The target is thioredoxin from Flavobacterium.

Target sequence: MTKAEIDNYSSILLLISTERCSVCVALDQRLKPWIQEKFPNLEYRKIKLEDFPILRGDLMVFSAPVILLFQNGREVFRKAGVFSLEQTFEEINRSMMG

Starting nanobody, numbered sequentially along the chain: DVQLVESGGGVVQPGGSLRLSCVASGYISSLVWAGWYRQAPGKEREKVAHIYGNGNIYYADSAKGRFTISRDESKNTVYLQMNSLRPEDTAAYYCRAYFLGSTRTYWGQGTLVTVSS

A model of the two together, with the target as the first chain:
Amino acid sequence: MTKAEIDNYSSILLLISTERCSVCVALDQRLKPWIQEKFPNLEYRKIKLEDFPILRGDLMVFSAPVILLFQNGREVFRKAGVFSLEQTFEEINRSMMG
Amino acid sequence: DVQLVESGGGVVQPGGSLRLSCVASGYISSLVWAGWYRQAPGKEREKVAHIYGNGNIYYADSAKGRFTISRDESKNTVYLQMNSLRPEDTAAYYCRAYFLGSTRTYWGQGTLVTVSS
């Protein structure tokens, strides 16, 4: 996946992961079914930074986990460090409402 | 607590048009998104179009250029204008919506569209 491909989606949510991130696995297990139920048209991708090294710079992401929402090529929010999934769900809802 | 009721289905000839309506009633909060799905006999239910509260719209490839989704917020209604209908558009059409604070999405009961000569 490239930054240009990300920019072509009307909406895309990224979970930035690394090869040995158990927290990332737990987050994916919660995010994926929630998105499938609540936002079936929101593209969701789990990205292992080791597989796409150019994205580190393009997205300014240097650790995991990070959650990013893009709409029409524009970053709407990011969650890094200490964050809650419930707060993240609320921000997704708000962003999709306008 | 929320009910979605579709209407506007019927029988039309190829090349014809139909306008589907989906009216929401009950305890309604702010709309996050609403959309249309369809299911032809023997096939899986597929997405047709979605409209989001922020104004973003999605169309499936099969619908682009022929179908238009819109909403009237004051009437809690979402529309699907279907033009240039083809026999392969024959299906039950279902409304689906997500409202802020809801624990689930809601489905309507469906309205039947038949395109045949």

Nothing here was measured in a lab: every structure and every outcome is a computed prediction.

## Variant 1: all-loop changes around Asn54

Q: What does N54Q/Y98S/R104L do to the starting nanobody?

A: It is predicted to impair binding. The variant lengthens an amide in CDR2, and removes an aromatic ring and a positive charge from CDR3. Neither design has a reliable placement on the target, so contacts cannot explain the difference. The starting sequence remains the baseline.

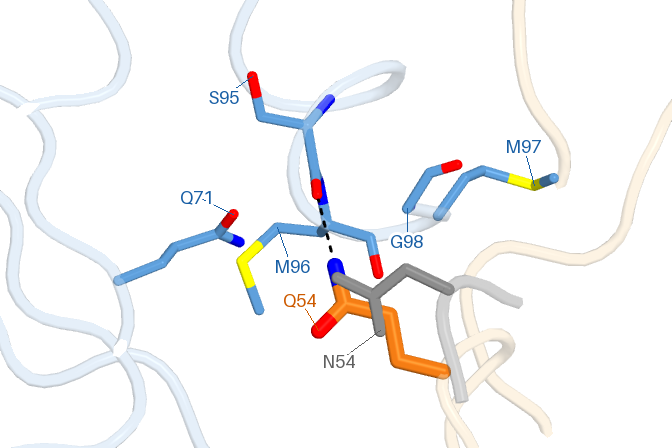
N54Q near the target's Gln71 and Ser95 to Gly98, with the old side chain gray, the new one orange and target residues blue. Dashes in these pictures mark polar contacts in a single prediction; the text follows the consensus of the predictions, so the two can differ.

## Variant 2: a ring, an acid and a proline

Q: How does L31F/N54D/R104P compare?

A: Predicted binding is weaker. CDR1 gains a ring, CDR2 a negative charge and CDR3 a backbone-restricting proline. The binder's position is still uncertain, so no single mutation can be blamed, and none is kept.

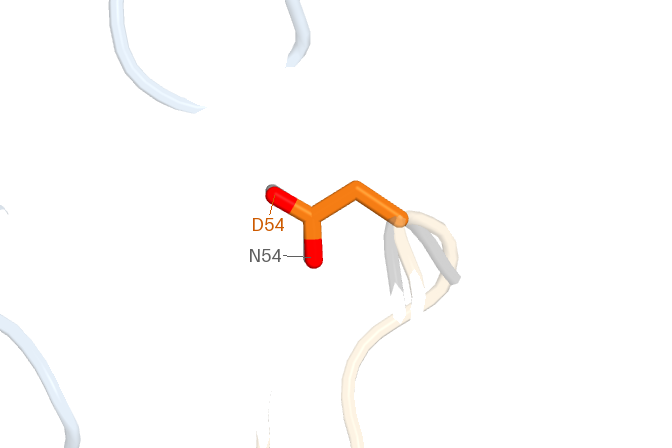
N54D, with the old binder laid onto the new pose and no target residue close enough to draw.

## Variant 3: positions 50 and 100

Q: What happens with H50L/L100Y?

A: Predicted binding is far stronger, and a well-defined complex appears. In CDR2, Leu50 rests against the target's Asn41. In CDR3, Tyr100 lies along the target's C-terminal helix, against Asn93 and Met97, and hydrogen bonds to Glu90.

Tyrosine plausibly suits this mixed surface because it offers both a flat face and a polar tip. The mutations arrive together, though, so they share the credit. Both enter the baseline.

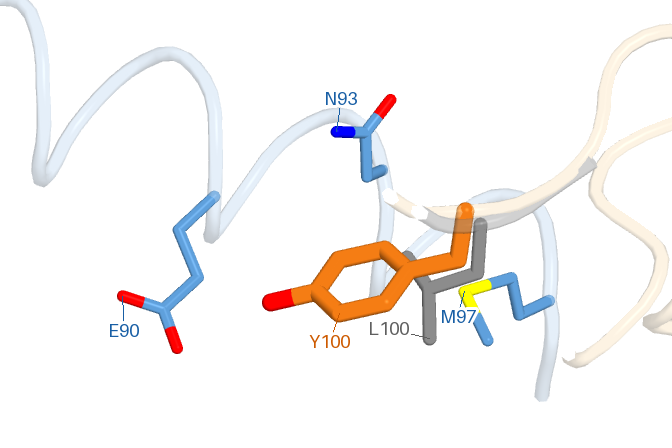
L100Y beside the target's Glu90, Asn93 and Met97.

## Variant 4: methionine and tryptophan in CDR3

Q: What is the effect of Y98M/Y100W?

A: This variant is expected to be a much weaker binder. In the baseline, the binder's Tyr98 nestles against the target's Lys38, Phe39 and Asn93, and hydrogen bonds to Asn93. Methionine can supply neither its ring nor its hydroxyl, while tryptophan changes the shape presented at 100. The complex loses definition, and both tyrosines stay.

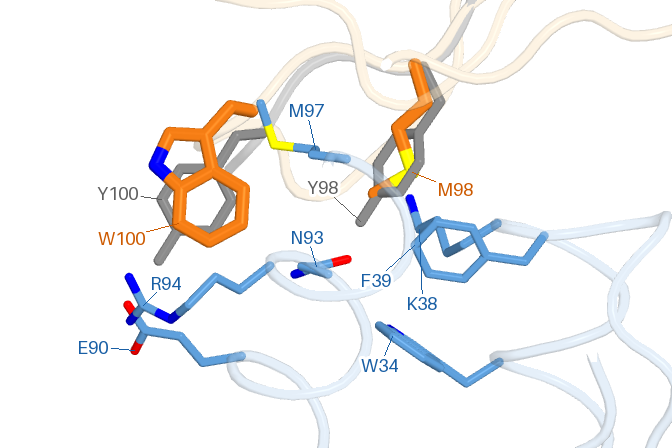
Y98M/Y100W among target residues including Lys38, Phe39, Glu90 and Asn93.

## Variant 5: positions 56, 98 and 100

Q: How does N56Y/Y98G/Y100K fare?

A: It is predicted to impair binding severely. The binder's Asn56 only grazes the target's Gln71 and Asn72, whereas the two CDR3 tyrosines make substantial contacts. Losing those rings is the likelier reason that no dependable pose remains, although the added bulk at 56 could contribute. The baseline stands.

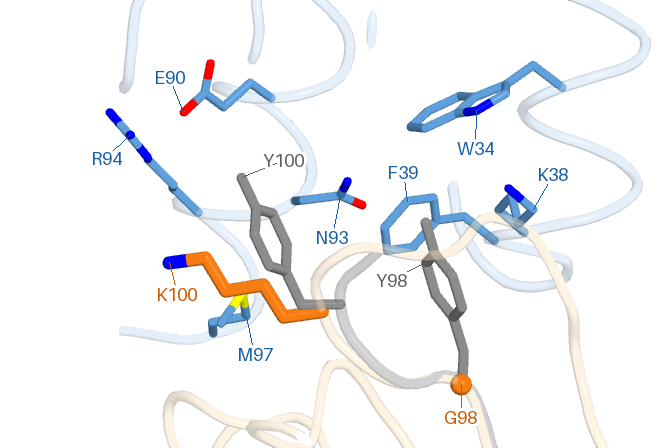
Y100K and Y98G laid onto the earlier design's pose, near the target's Lys38, Phe39, Glu90 and Asn93.

## Variant 6: phenylalanine at 54

Q: What does N54F do on its own?

A: Predicted binding is much weaker. The binder's Asn54, in CDR2, meets the end of the target's C-terminal helix. It hydrogen bonds to the backbone of Ser95, leans on Met96, and pairs its own backbone with those of Met96 and Met97. Phenylalanine has no polar side chain to offer Ser95, which may matter in this sequence. The placement becomes uncertain, and Asn54 is retained.

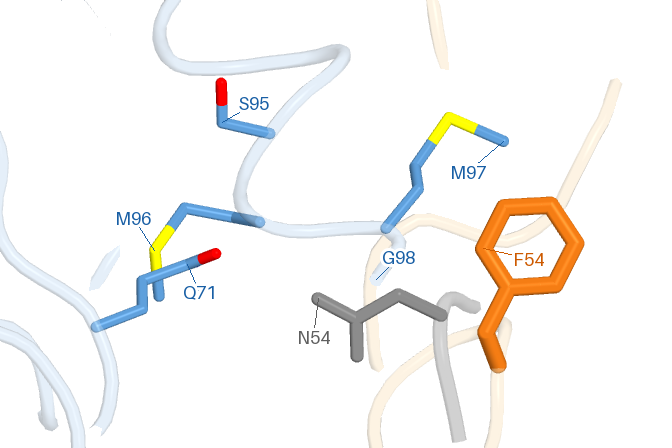
N54F beside the target's Gln71 and Ser95 to Gly98.

## Variant 7: the hydroxyl at 52

Q: What follows from Y52F in CDR2?

A: The mutation is predicted to impair binding. Either ring sits against the target's Met96, and the binder's Thr105 even gains a hydrogen bond to the target's Glu37. The contacts do not explain the loss. Tyr52 stays.

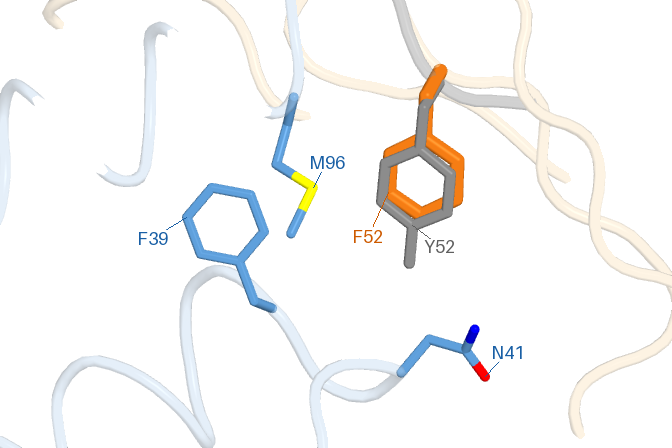
Y52F with the target's Phe39, Asn41 and Met96.

## Variant 8: positions 30, 32 and 103

Q: How does S30G/V32I/T103P compare with the baseline?

A: It is predicted to improve binding. In CDR1, Gly30 only brushes the target's Met97, as serine did. Ile32 keeps valine's contacts with the target's Phe39 and Met97, and with an extra carbon it also reaches Asn93.

In CDR3, a backbone hydrogen bond to the target's Lys38 shifts from Ser102 to the new Pro103, where threonine had made only glancing contact. The binder's Tyr100 now also rests against the target's Arg94 and hydrogen bonds to it. A snugger fit and a stiffer loop are plausible explanations, but no mutation is isolated. All three are carried forward.

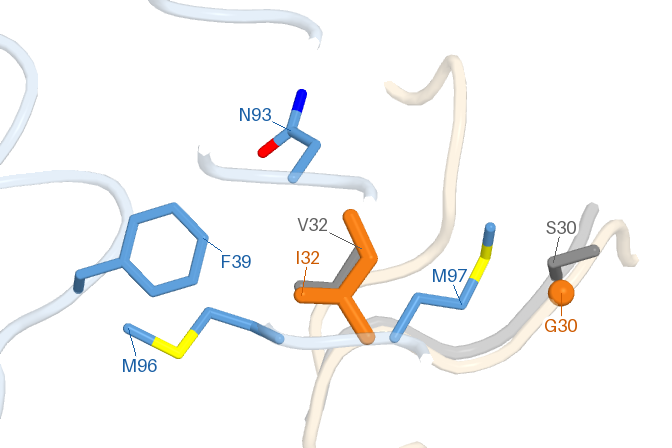
V32I and S30G near the target's Phe39, Asn93, Met96 and Met97.

## Variant 9: position 54 revisited

Q: What does N54F do with S30G/V32I/T103P in place?

A: This time, predicted binding is stronger. Phe54 gives up the hydrogen bond to the target's Ser95 but preserves the backbone pairing with Met96 and Met97, and its ring lies against Gln71 and Met96. The binder's Asn56 gains a hydrogen bond to the target's Ser10, while Ile32 loses touch with Met97.

Perhaps the three intervening mutations steady the complex enough for a polar contact to be traded for ring packing. The same mutation can evidently have opposite effects in different backgrounds. Phe54 joins the baseline.

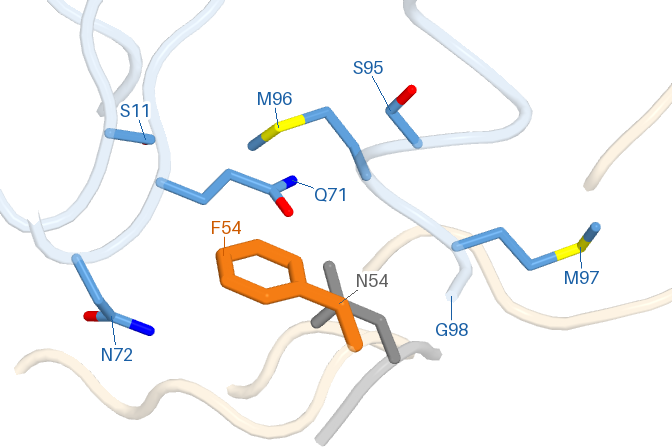
N54F among target residues including Gln71, Ser95, Met96 and Met97.

## Variant 10: tryptophans and a leucine

Q: What is the result of Y52W/N56L/Y98W?

A: The variant is expected to be a far weaker binder. Leucine cannot make the hydrogen bonds that the binder's Asn56 forms with the target's Ser10 and Asn72. The tryptophans may also crowd the sites the tyrosines fill, by the target's Met96 and around Lys38, Phe39 and Asn93. No reliable pose survives to separate these causes, and the baseline is unchanged.

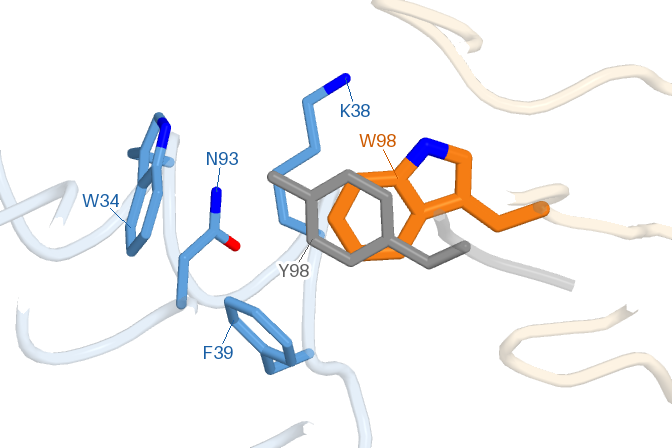
Y98W beside the target's Trp34, Lys38, Phe39 and Asn93.

## Variant 11: threonine at 54

Q: How does F54T fare?

A: Predicted binding is much weaker. Thr54 touches the target's Met96 and Gly98 and keeps the backbone bond to Met97, but the Gln71 contact and the backbone bond to Met96 disappear. The binder's Asn56 also loses its hydrogen bonds to Ser10 and Asn72, although Ile32 regains Met97. In this background, the ring seems to help seat the neighbouring part of CDR2. Phe54 stays.

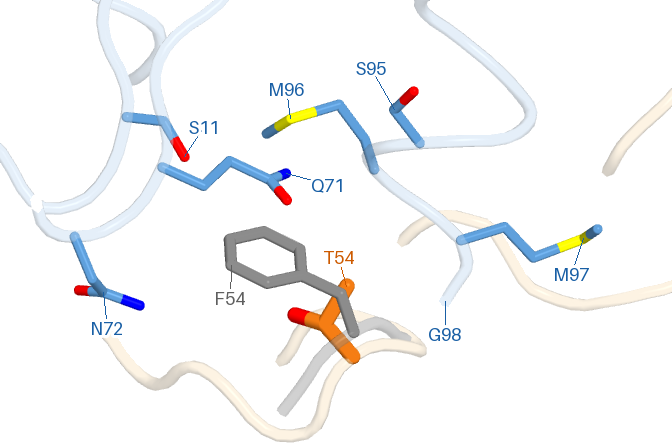
F54T among target residues including Gln71, Met96, Met97 and Gly98.

## Variant 12: phenylalanine at 32

Q: What does I32F do in CDR1?

A: It is predicted to impair binding greatly. The binder's Ile32 now fits among the target's Phe39, Asn93 and Met96. A rigid ring is probably the wrong shape for that space, and the complex is no longer well defined. Isoleucine is kept.

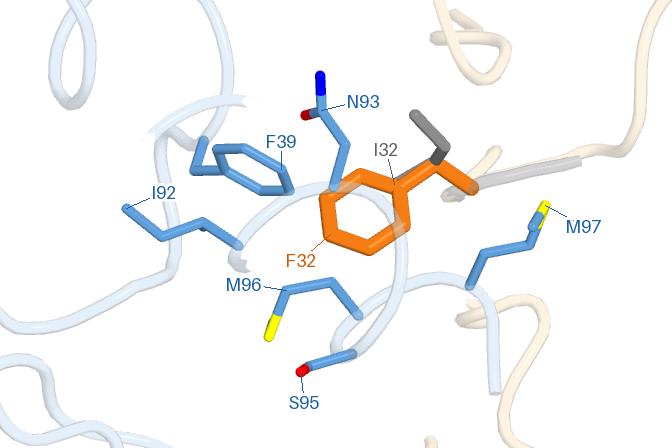
I32F laid onto the earlier design's pose, near the target's Phe39, Asn93, Met96 and Met97.

## Variant 13: glutamate at 98

Q: What happens with Y98E?

A: Predicted binding is far weaker, with no trustworthy pose. Glutamate could in principle pair with the target's Lys38, but it cannot reproduce the broad surface that tyrosine lays against that lysine, Phe39 and Asn93. This single mutation suggests that a nearby opposite charge is no substitute for good packing. Tyr98 remains.

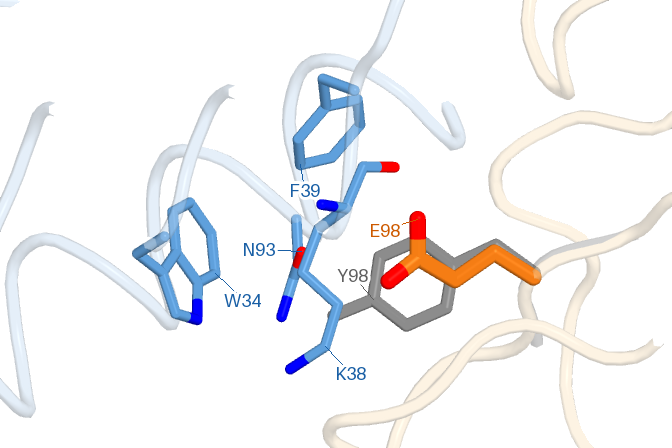
Y98E laid onto the earlier design's pose, beside the target's Trp34, Lys38, Phe39 and Asn93.

## Variant 14: three changes in CDR3

Q: How does Y98G/Y100R/R104Y compare?

A: A much weaker binder is expected, and its placement is unresolved. Glycine strips away the side chain at 98. Arginine at 100 might reach the target's Glu90, but would also bring positive charge close to its Arg94. The new tyrosine replaces a residue that only skims the target's Lys38, so it seems poorly placed to compensate. Nothing is adopted.

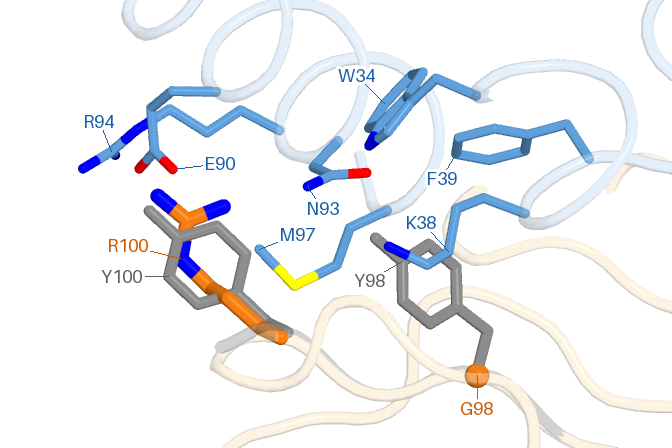
Y100R and Y98G laid onto the earlier design's pose, near the target's Lys38, Phe39, Glu90 and Arg94.

## Variant 15: positions 53, 54 and 102

Q: What is the effect of G53R/F54N/S102K?

A: It is predicted to impair binding sharply, leaving no clear pose. The binder's Gly53 lies just within reach of the target's Met96, Met97 and Gly98, where arginine may lack room. Ser102 has no consistent target contact to lose. Reverting to Asn54 removes the ring against Gln71, but asparagine supported a defined complex earlier, so the added basic residues probably contribute. The baseline holds.

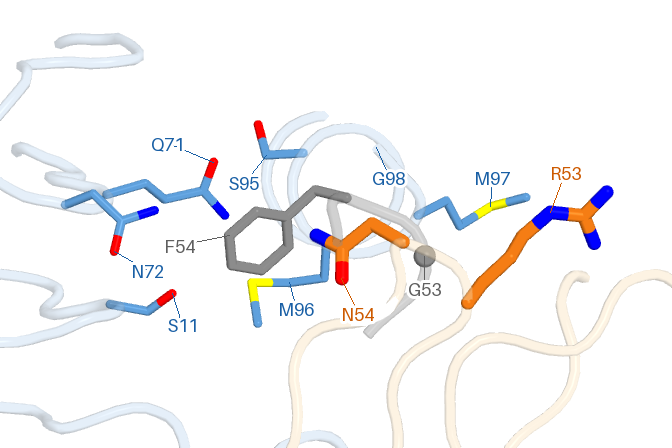
F54N and G53R near the target's Gln71, Met96, Met97 and Gly98.

## Variant 16: histidine and asparagine in CDR3

Q: What does Y98H/Y100N do?

A: Predicted binding is much weaker, and the docking becomes uncertain. Both replacements can form hydrogen bonds, but they are shorter and more polar than tyrosine. They probably cover too little of the target's Phe39 and C-terminal helix. The tyrosines are retained.

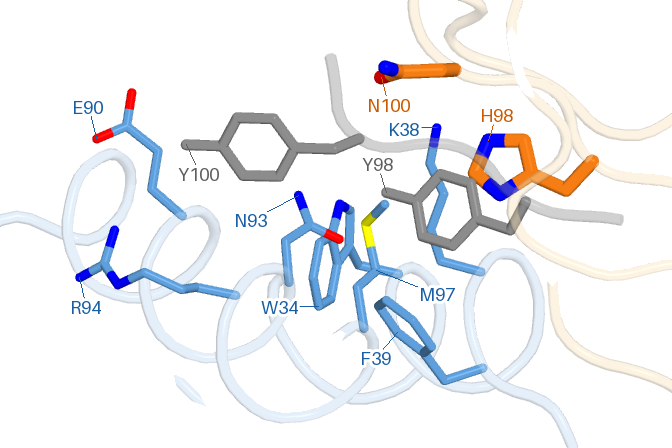
Y98H/Y100N among target residues including Lys38, Phe39, Asn93 and Arg94.

## Variant 17: lysine at 100

Q: How does Y100K fare by itself?

A: This variant is expected to be a far weaker binder. Tyr100 lies across the target's Glu90, Asn93, Arg94 and Met97, hydrogen bonding to both charged residues. Lys100 keeps only the Met97 contact and forms no salt bridge with Glu90. The binder's Asn56 also loses its bond to the target's Ser10. A thin, flexible chain appears to cover this helix poorly, and Tyr100 stays.

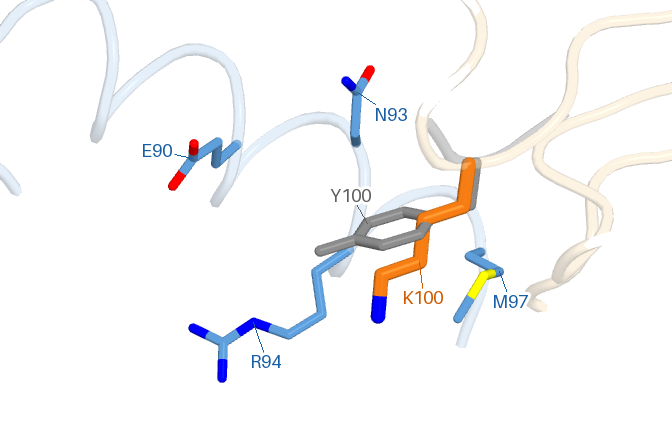
Y100K beside the target's Glu90, Asn93, Arg94 and Met97.

## Variant 18: positions 100 and 103

Q: What follows from Y100F/P103L?

A: Predicted binding is essentially unchanged. Phe100 loses the hydrogen bonds to the target's Glu90 and Arg94 but covers the same stretch of helix. Leu103 preserves the backbone bond to the target's Lys38, and the binder's Lys47 and Leu50 gain contact with the target's Pro40.

The ring at 100 therefore seems to matter more than its hydroxyl, though the other changes could be masking a cost. With no clear gain, the baseline is kept.

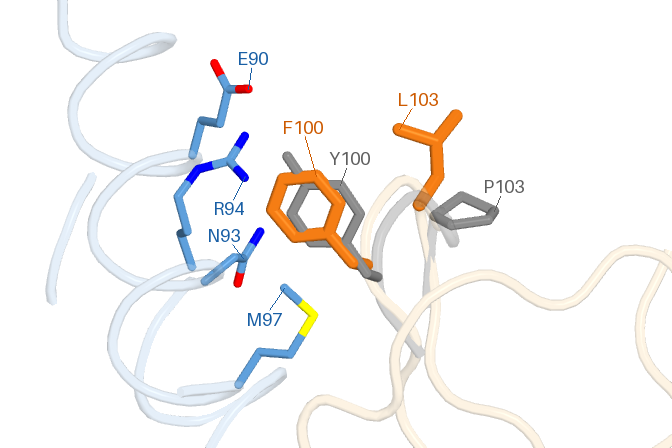
Y100F/P103L, with the target's Glu90, Asn93, Arg94 and Met97.

## Variant 19: leucine at 32

Q: What does I32L do?

A: It is predicted to impair binding heavily, and no reliable pose remains. Leucine matches isoleucine in size but branches one carbon farther from the backbone. Valine and isoleucine both support a defined complex here, while leucine and phenylalanine do not. The space by the target's Phe39, Asn93 and Met96 thus appears to favor beta-branching. Ile32 stays.

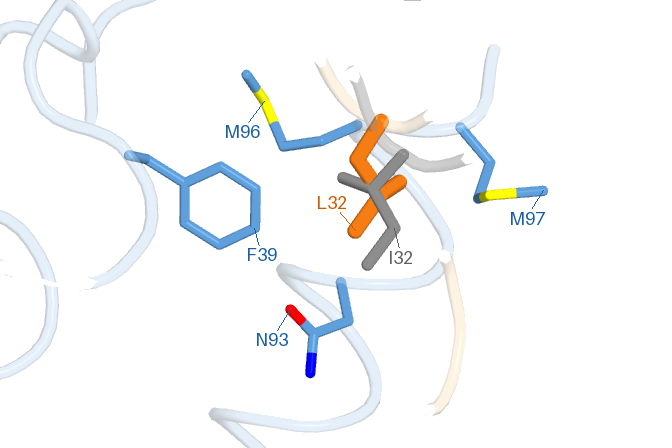
I32L beside the target's Phe39, Asn93, Met96 and Met97.

## What this target wants

The best design overall is variant 9, which carries S30G/V32I/H50L/N54F/L100Y/T103P. Its interface is confidently modelled, and its predicted binding is far stronger than that of the starting nanobody.

Final sequence: DVQLVESGGGVVQPGGSLRLSCVASGYISGLIWAGWYRQAPGKEREKVALIYGFGNIYYADSAKGRFTISRDESKNTVYLQMNSLRPEDTAAYYCRAYFYGSPRTYWGQGTLVTVSS

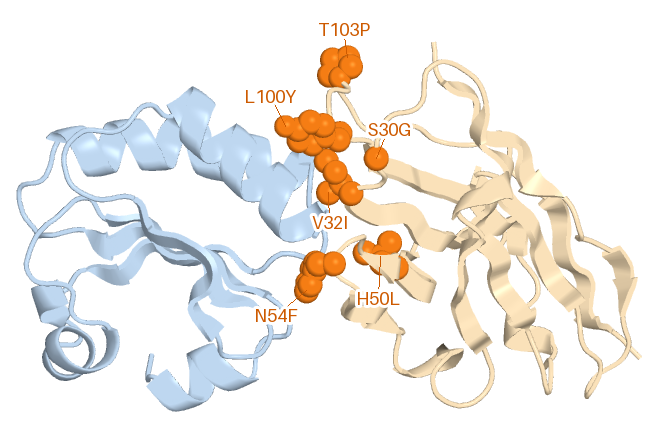
The whole final complex, with the target pale blue, the binder pale orange and side chains that differ from the start as orange spheres.

The predictions favor a binder that spans the target's C-terminal helix and its Glu37 to Asn41 stretch. In CDR3, that means tyrosine at 98, against the target's Lys38, Phe39 and Asn93, and an aromatic ring at 100 along the helix, either tyrosine or possibly phenylalanine. In CDR1, position 32 calls for a compact, beta-branched side chain such as isoleucine.

In CDR2, the predictions favor Tyr52 against the target's Met96 and Phe54 against Gln71 and Met96, the latter only once S30G/V32I/T103P is present. Asn56 supplies hydrogen bonds to the target's Ser10 and Asn72, while Leu50 and Tyr58 flank its Asn41.

Several supporting contacts involve backbone atoms. The binder's Trp33, Lys47 and Arg96, none of them varied here, hydrogen bond to the backbone of the target's Lys38, Pro40 and Glu37, respectively. At 103 the binder's own backbone bonds to Lys38, and either proline or leucine can provide it.

The predictions disfavor trading the CDR3 rings for small or charged side chains, even beside an opposite charge on the target. They also argue against leucine or phenylalanine at 32, threonine at 54, and removing the hydroxyl at 52.